User: The target is a glutathione peroxidase from Basidiomycota, possibly just one domain of it: MTSEEIKKKVEDAINDHAIVAFTKSHCPYCKATKKTFEELNKEIHVVELDQCEDGAEIQAYLKTKTGQGTVPNIFIHQNHIGGNSDLQKLKEEGELLKMFH

The starting binder is this nanobody: QVQLVESGGGLVQAGDSLRLSCAASGLTLSTHYMGWFRQAPGREREFVASIDPAGGTDYGTDSVKGRFAISRDNAKNTMYLQMNSLKPEDTAVYYCAASSLSSFIGPGSYWGQGTQVTVSS

Backbone model:
């Protein structure tokens, strides 16, 4: 895919879903992220980068966009949250639920 | 009350060097993730470099890596971006950012107003 096609794919995923996470299928932190949203009864759109032909290009684009080259890479209402540790920190501080509005 | 102020931008020629500064007040640099982003006209803002609270650094694209160096001076509460071997494609507004999280774009992040860097051929 071209770089413009990769950008469009990523931006569409972020814009079309309230919660999106870019993940890899066997990543323990990605599993912890999914579990956190499940426990909060929040639907999450998951893009599994190791299941996509363009996964590496998507991950590179996300780094250019956000500064984060790792998974999970989490967005809530188009706001970049970060990885699992950032998600858990927001949850522990009582700030996570505020972000779903 | 948090304020980030960039300085050191300007007009230079290809091959020149510049050093950008980001002076912080209202937060302590050493406890925050600090970063540089840039935006050229008609393009999306893009990640340039970051430094974490432990002093670990990261860089955006391969074209930046090896030419730019991020650093900080905790005593001055100031972050720097040394830009060497500048190219016309480095022309952009450069923004510094700070966050208590590893995310610069989400809640709890702070951004400066930007400083213009223009590289002529």
């Amino acid at each position: 895919m071209t770089s413009e096609e990769i950008k469009k794919k990523v931006e569409d995923a972020i814009n079309d879903h309230a919660i999106v996470a870019f993940t890899k299928s066997h990543c323990p932190y990605c599993k912890a992220t999914k579990k956190t949203f499940e426990e909060l009864n929040k639907e999450i759109h998951v893009v599994e980068l190791d299941q996509c032909e363009d996964g590496a290009e998507i991950q590179a684009y996300l780094k250019t966009k956000t500064g984060q080259g790792t998974v999970p890479n989490i967005f809530i209402h188009q706001n970049h949250i970060g990885g699992n540790s950032d998600l858990q920190k927001l949850k522990e501080e009582g700030e996570l639920l505020k972000m779903f509005h | 009350q948090v304020q980030l102020v960039e300085s050191g931008g300007g007009l230079v020629q290809a091959g020149d060097s510049l050093r950008l500064s980001c002076a912080a007040s209202g937060l302590t640099l050493s406890t925050h993730y600090m970063g540089w982003f840039r935006q050229a006209p008609g393009r999306e803002r893009e990640f340039v470099a970051s430094i974490d609270p432990a002093g670990g650094t990261d860089y955006g694209t391969d074209s930046v890596k090896g030419r730019f160096a991020i650093s900080r001076d905790n005593a001055k509460n100031t972050m720097y971006l040394q830009m060497n071997s500048l190219k016309p494609e480095d022309t952009a507004v450069y923004y510094c950012a700070a966050s208590s999280l590893s995310s610069f774009i989400g809640p709890g992040s702070y951004w400066g107003q930007g400083t213009q860097v223009t590289v002529s051929s």

How does it sit?

Model: Every structure and effect here is a prediction, with no binding measurements behind it. Numbering runs sequentially along each chain, not by an antibody scheme.

The nanobody's framework residues Phe37 and Phe47, with Asp58 and Tyr59 of CDR2, meet the target's helix end and loop from Lys63 to Gly67. Framework Glu44 forms a salt bridge with target Lys7. CDR3 lies against the target's strand at His80 and its helices at Thr66, Asp86, Lys89, Leu90 and Met99.

User: What does the binder substitution D58I do?

Model: Asp58 forms a salt bridge with target Lys63, and computed binding goes down when it is replaced. Isoleucine only grazes Lys63 and Gly67, and binder Phe47 also loses its packing on Lys63. The acid probably both attracts the lysine and positions it. The starting sequence remains the working design.

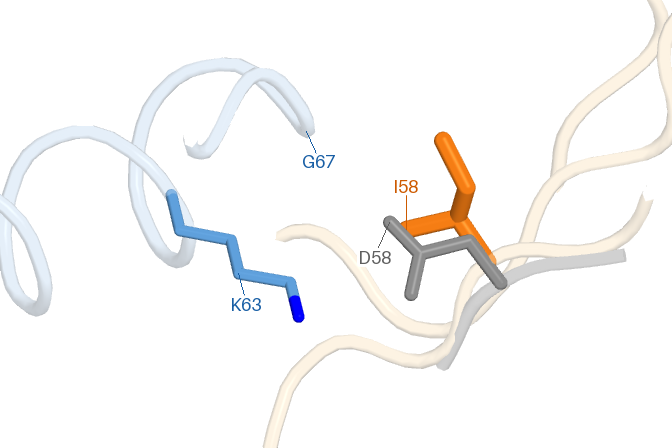
D58I beside target Lys63 and Gly67, with the old side chain gray, the new one orange and target residues blue. In every panel, a dashed line is a polar contact in that particular model; the text follows the consensus of the predictions, so the two can differ.

User: And L101Y, in CDR3?

Model: Leu101 packs against target Lys89 and Leu90. This variant is predicted to bind more tightly and becomes the working design. Tyrosine keeps that packing and adds a hydrogen bond to target Glu93, so it seems to suit a helix face with nonpolar surface beside an acid.

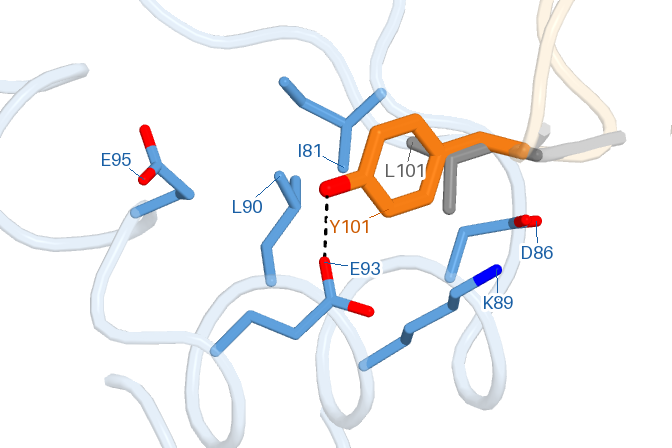
L101Y with target Lys89, Leu90 and Glu93.

User: What about P107T?

Model: Pro107 rests on target Met99. Predicted binding is about the same, and proline stays. Threonine hardly reaches Met99, which suggests that this contact contributes little.

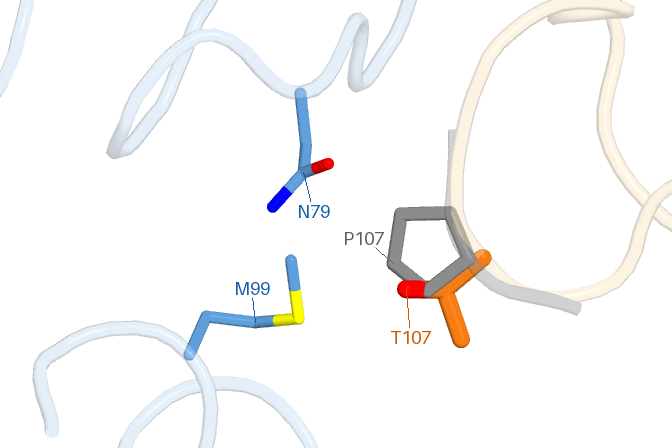
P107T near target Asn79 and Met99.

User: How does S102G fare?

Model: Ser102 hydrogen-bonds to target Asp86 through both backbone and side chain. The substitution is predicted to impair binding and is not kept. Glycine only brushes Asp86; it lacks the hydroxyl, and its flexibility may also loosen the backbone bond.

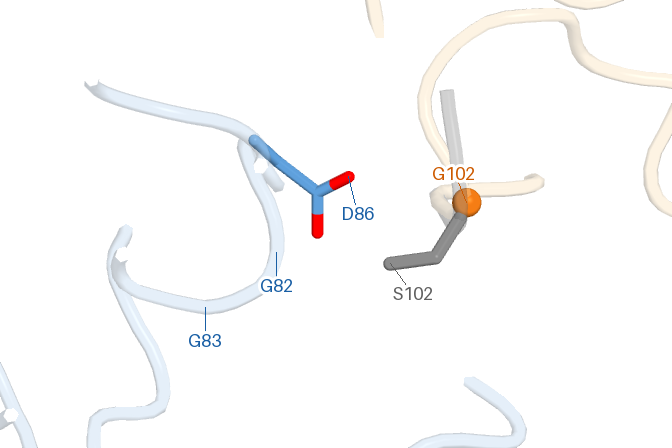
S102G with target Gly82, Gly83 and Asp86.

User: What about D58G together with Y59W?

Model: Both old residues engage target Lys63, Asp58 by its salt bridge and Tyr59 by a backbone hydrogen bond. Predicted binding is much weaker, so the pair is dropped. Trp59 retains the backbone bond, but Gly58 has no stable contact, and binder Phe47 stops packing on target Lys63 and Thr64. The missing salt bridge likely matters, as with D58I, though tryptophan's share cannot be separated.

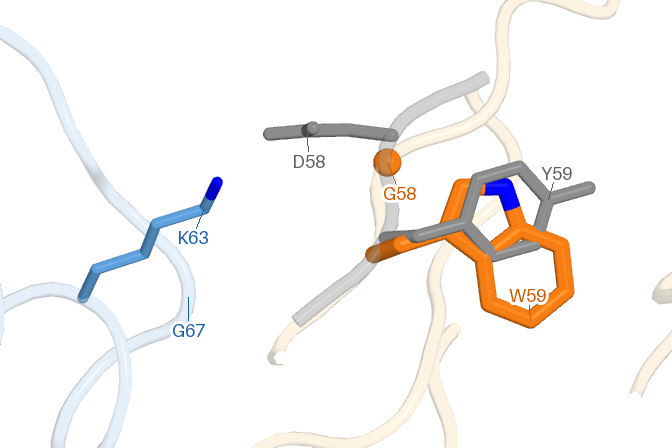
D58G and Y59W near target Lys63 and Gly67.

User: What happens with S103H?

Model: Ser103 packs on target His80 and hydrogen-bonds to its backbone and side chain. Computed binding goes down, and serine stays. Histidine bonds instead to target Ser85 and, through the backbone, Asp86, while binder Pro107 picks up target Ile81. The ring may be too large for serine's place against the strand.

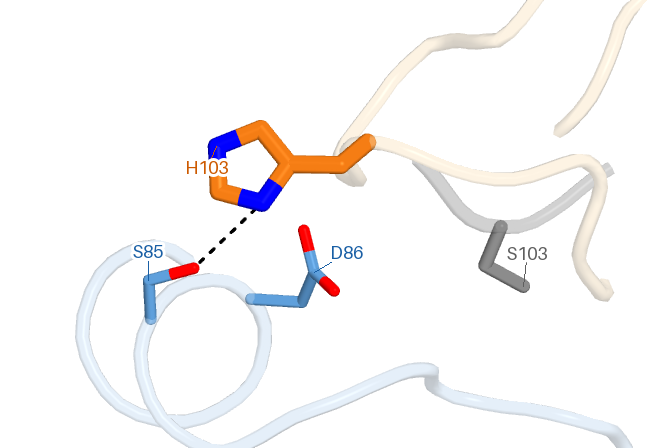
S103H near target Ser85 and Asp86, with the old binder laid onto the new pose.

User: And S103L?

Model: This replaces the same serine bonded to target His80. The variant is predicted to bind far more weakly and is discarded. No reliable pose emerges, so its contacts are unknown, but leucine is bulkier and has no hydroxyl to offer.

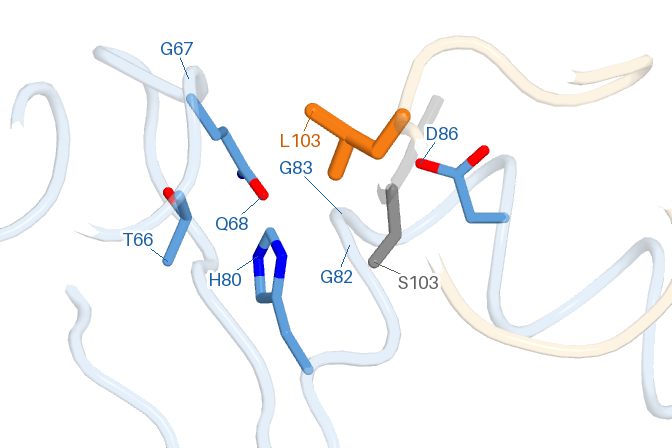
S103L with target residues including His80, Gly82 and Asp86.

User: What does Y101F do?

Model: Tyr101 packs on target Lys89 and Leu90 and bonds to Glu93. Predicted binding is weaker with phenylalanine, so tyrosine stays. The ring still packs on Lys89 and Leu90, and now Asp86, but the Glu93 bond is gone. Since only the hydroxyl differs, that bond probably accounts for the gap.

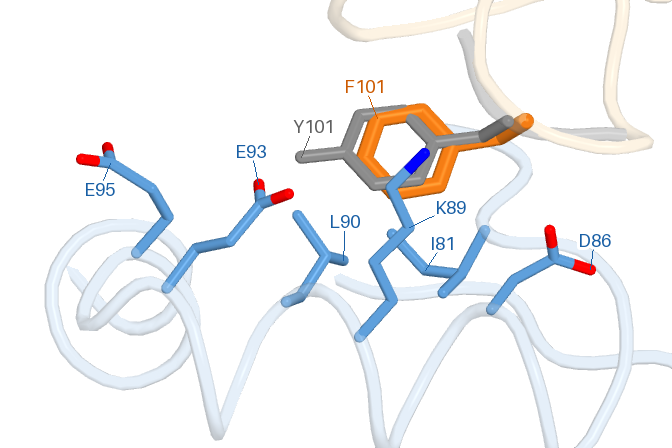
Y101F with target Asp86, Lys89, Leu90 and Glu93.

User: How about Y101L with I105V?

Model: Tyr101 holds target Lys89, Leu90 and Glu93, while Ile105 spans target Thr66 and His80. Computed binding goes down sharply, and neither substitution is kept. Leu101 packs as before without bonding to Glu93, and Val105 touches only His80. Either loss could contribute.

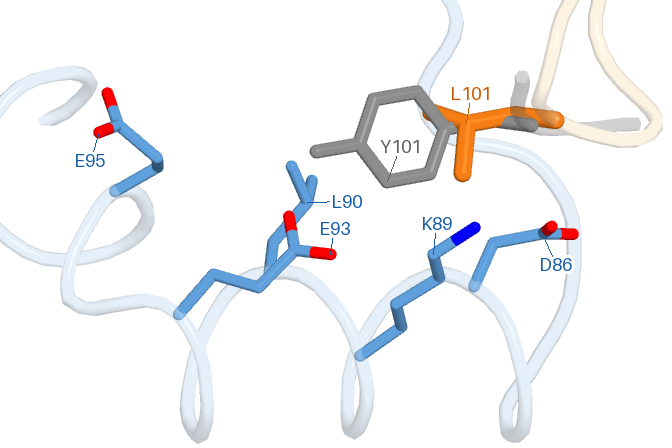
Y101L, from the paired variant, with target Lys89, Leu90 and Glu93.

User: And I105V alone?

Model: Ile105 packs on both target Thr66 and His80. Shortening it is predicted to impair binding, though less than the pair does, and isoleucine stays. Valine keeps His80 but loses Thr66, so the extra carbon appears necessary to bridge helix and strand.

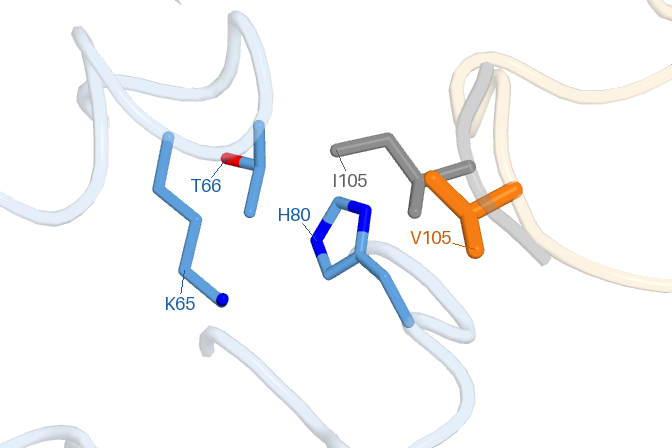
I105V with target Lys65, Thr66 and His80.

User: What about Y101K?

Model: Again the old residue is the tyrosine on target Lys89, Leu90 and Glu93. Predicted binding is far weaker, and the working design is unchanged. Lysine packs only on target Asp86 and forms no salt bridge with Glu93. It gives up the ring's packing and may be repelled by Lys89.

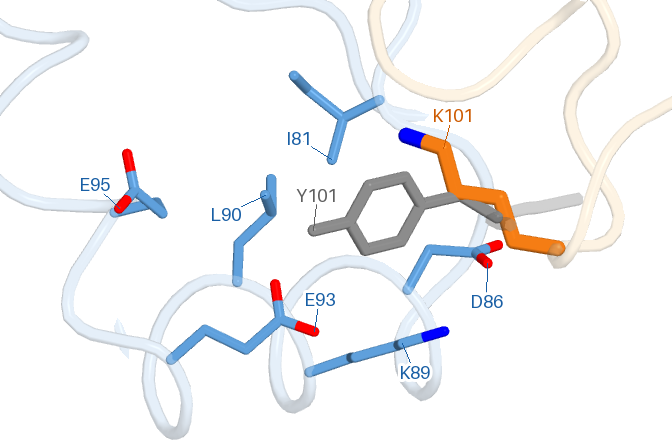
Y101K with target Asp86, Lys89, Leu90 and Glu93.

User: What does F104H do?

Model: Phe104 makes only glancing contact with target Thr66. The substitution is predicted to impair binding severely and is set aside. The variant has no dependable pose, which so light a contact does not explain. Perhaps a nonpolar residue here supports the shape of CDR3.

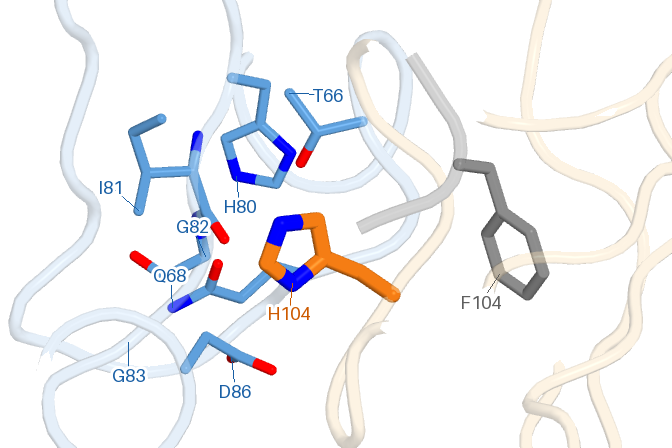
F104H near target Thr66 and His80, with the variant laid onto the earlier design's pose.

User: What about S100Y with G108R?

Model: Ser100 makes a backbone hydrogen bond to target Lys89, and Gly108 has no lasting target contact. Computed binding goes up, and both substitutions enter the working design. Tyr100 packs on target Lys89 and Glu93 and hydrogen-bonds to Glu93, while Arg108 makes no stable contact. Binder Glu44 also no longer sits near the like charge of target Glu11. Tyrosine is a plausible contributor, but this variant cannot divide the credit.

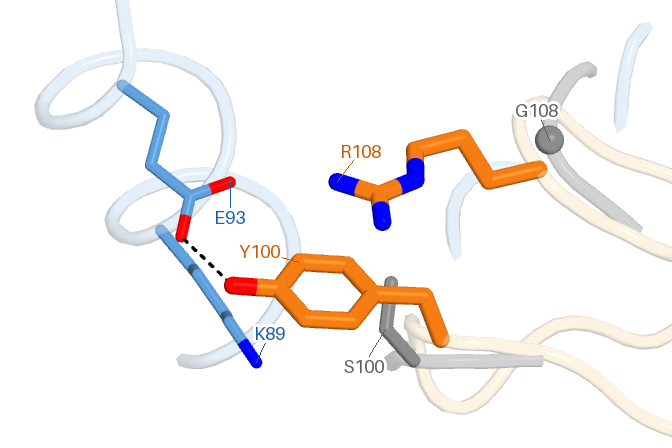
S100Y and G108R, with target Lys89 and Glu93.

User: With Tyr100 present, how does Y101L fare?

Model: Tyr101 still packs on target Lys89 and Leu90 and bonds to Glu93. This variant is predicted to bind much more weakly, so tyrosine remains. Leucine packs on target Asp86, Lys89 and Leu90 without the hydrogen bond. The neighboring tyrosine apparently cannot stand in for this one.

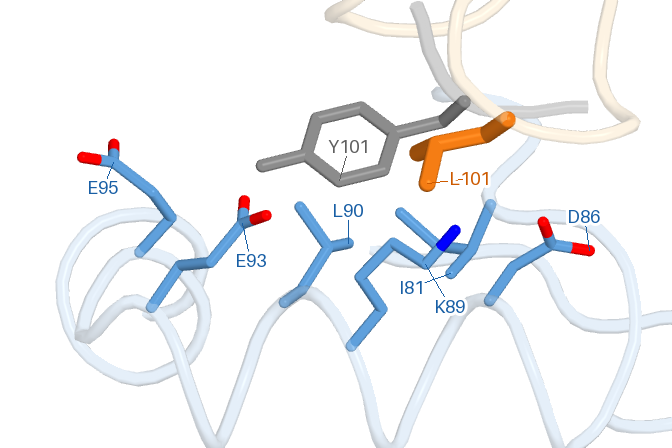
Y101L with target Asp86, Lys89, Leu90 and Glu93.

User: And S103M?

Model: In the working design, Ser103 bonds to target His80 and packs on His80 and Ile81. Computed binding goes down steeply, and methionine is not adopted. It lies along His80, Ile81 and Gly82 without hydrogen bonds, so broader packing does not seem to replace them.

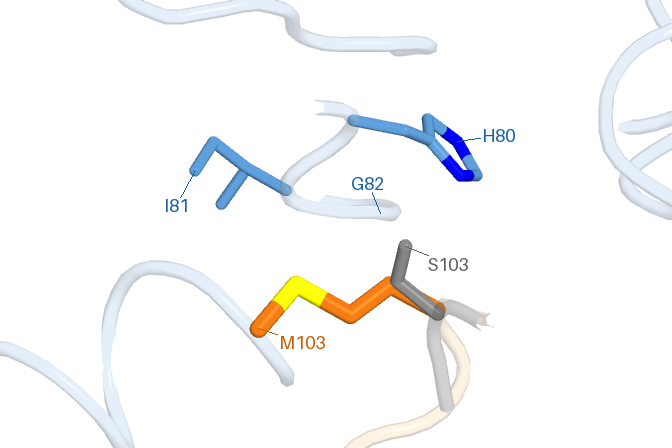
S103M against target His80, Ile81 and Gly82.

User: What about S103Q?

Model: The same serine contacts with target His80 and Ile81 are at stake. Predicted binding is much weaker, and serine stays. Glutamine packs on both but bonds to neither, despite its amide. Taken with histidine, leucine and methionine, this suggests that the site needs a side chain that is short as well as polar.

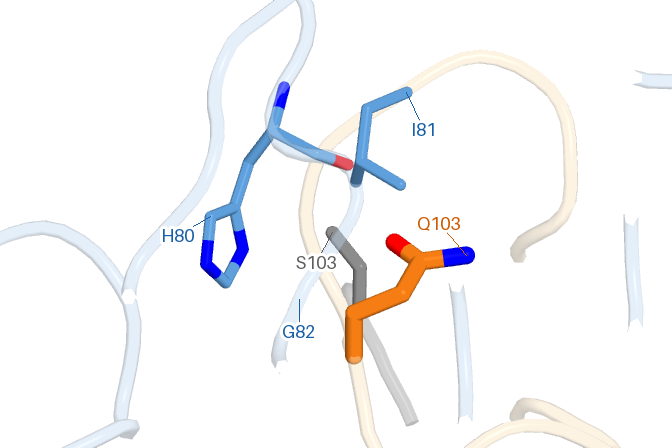
S103Q against target His80, Ile81 and Gly82.

User: How about Y59H with Y100N?

Model: Tyr59 bonds through its backbone to target Lys63; Tyr100 packs on target Lys89 and Glu93 and bonds to Glu93. The pair is predicted to impair binding and is not carried forward. His59 preserves the backbone bond, while Asn100 has only a backbone bond to Lys89, and binder Tyr101 gains packing on target Asp86. Losing Tyr100's contacts is the likelier cause, although neither substitution is isolated.

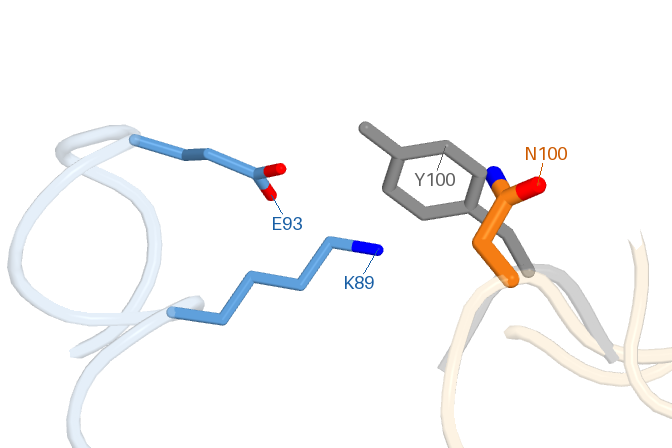
Y100N, from the paired variant, with target Lys89 and Glu93.

User: What does F104L do?

Model: Phe104 just skims target Thr66. Leucine is predicted to improve binding and joins the working design. It has no persistent target contact itself, but binder Pro107 now packs on target Asn79, and Arg108 forms a salt bridge with target Glu95. Meanwhile, Tyr100 loses its packing on target Glu93 and Ser103 its packing on target Ile81. The benefit is probably indirect: leucine may let the loop resettle while, unlike histidine, keeping this position nonpolar.

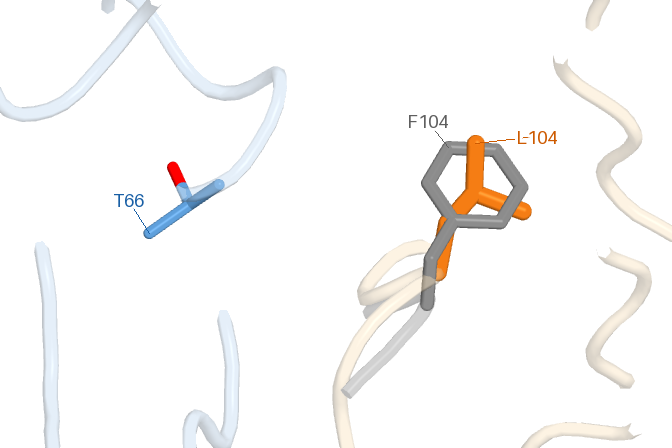
F104L near target Thr66.

User: Which design is best overall?

Model: The one carrying S100Y, L101Y, F104L and G108R. Its predicted binding is much stronger than the starting design's, and its interface is modelled with confidence.

Its sequence is: QVQLVESGGGLVQAGDSLRLSCAASGLTLSTHYMGWFRQAPGREREFVASIDPAGGTDYGTDSVKGRFAISRDNAKNTMYLQMNSLKPEDTAVYYCAASYYSSLIGPRSYWGQGTQVTVSS

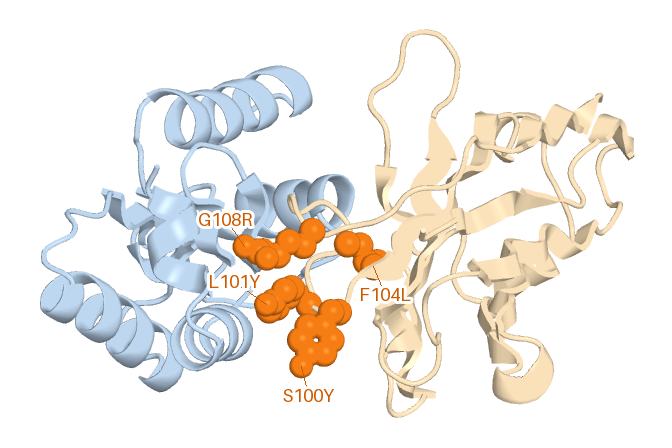
The final complex, with the target pale blue, the binder pale orange and side chains that differ from the start as orange spheres.

User: So what does this target want from a binder?

Model: The predictions favor tyrosine at binder position 101, packing on target Lys89 and Leu90 and bonding to Glu93. Tyr100 engages the same helix, though its support comes only from paired substitutions. They also favor serines at 102 and 103 for hydrogen bonds to target Asp86 and His80, isoleucine at 105 to span target Thr66 and His80, and an acid at 58 facing target Lys63. Leucine at 104 appears to help indirectly, and alongside it Arg108 reaches target Glu95. Position 107 tolerates threonine, while the framework contacts of Phe37, Glu44 and Phe47 persist but are never varied.

The changes to avoid, by these predictions, are removing the hydroxyl at 101 or 102, putting lysine at 101, enlarging 103, placing histidine at 104, shortening 105 and giving up the charge at 58.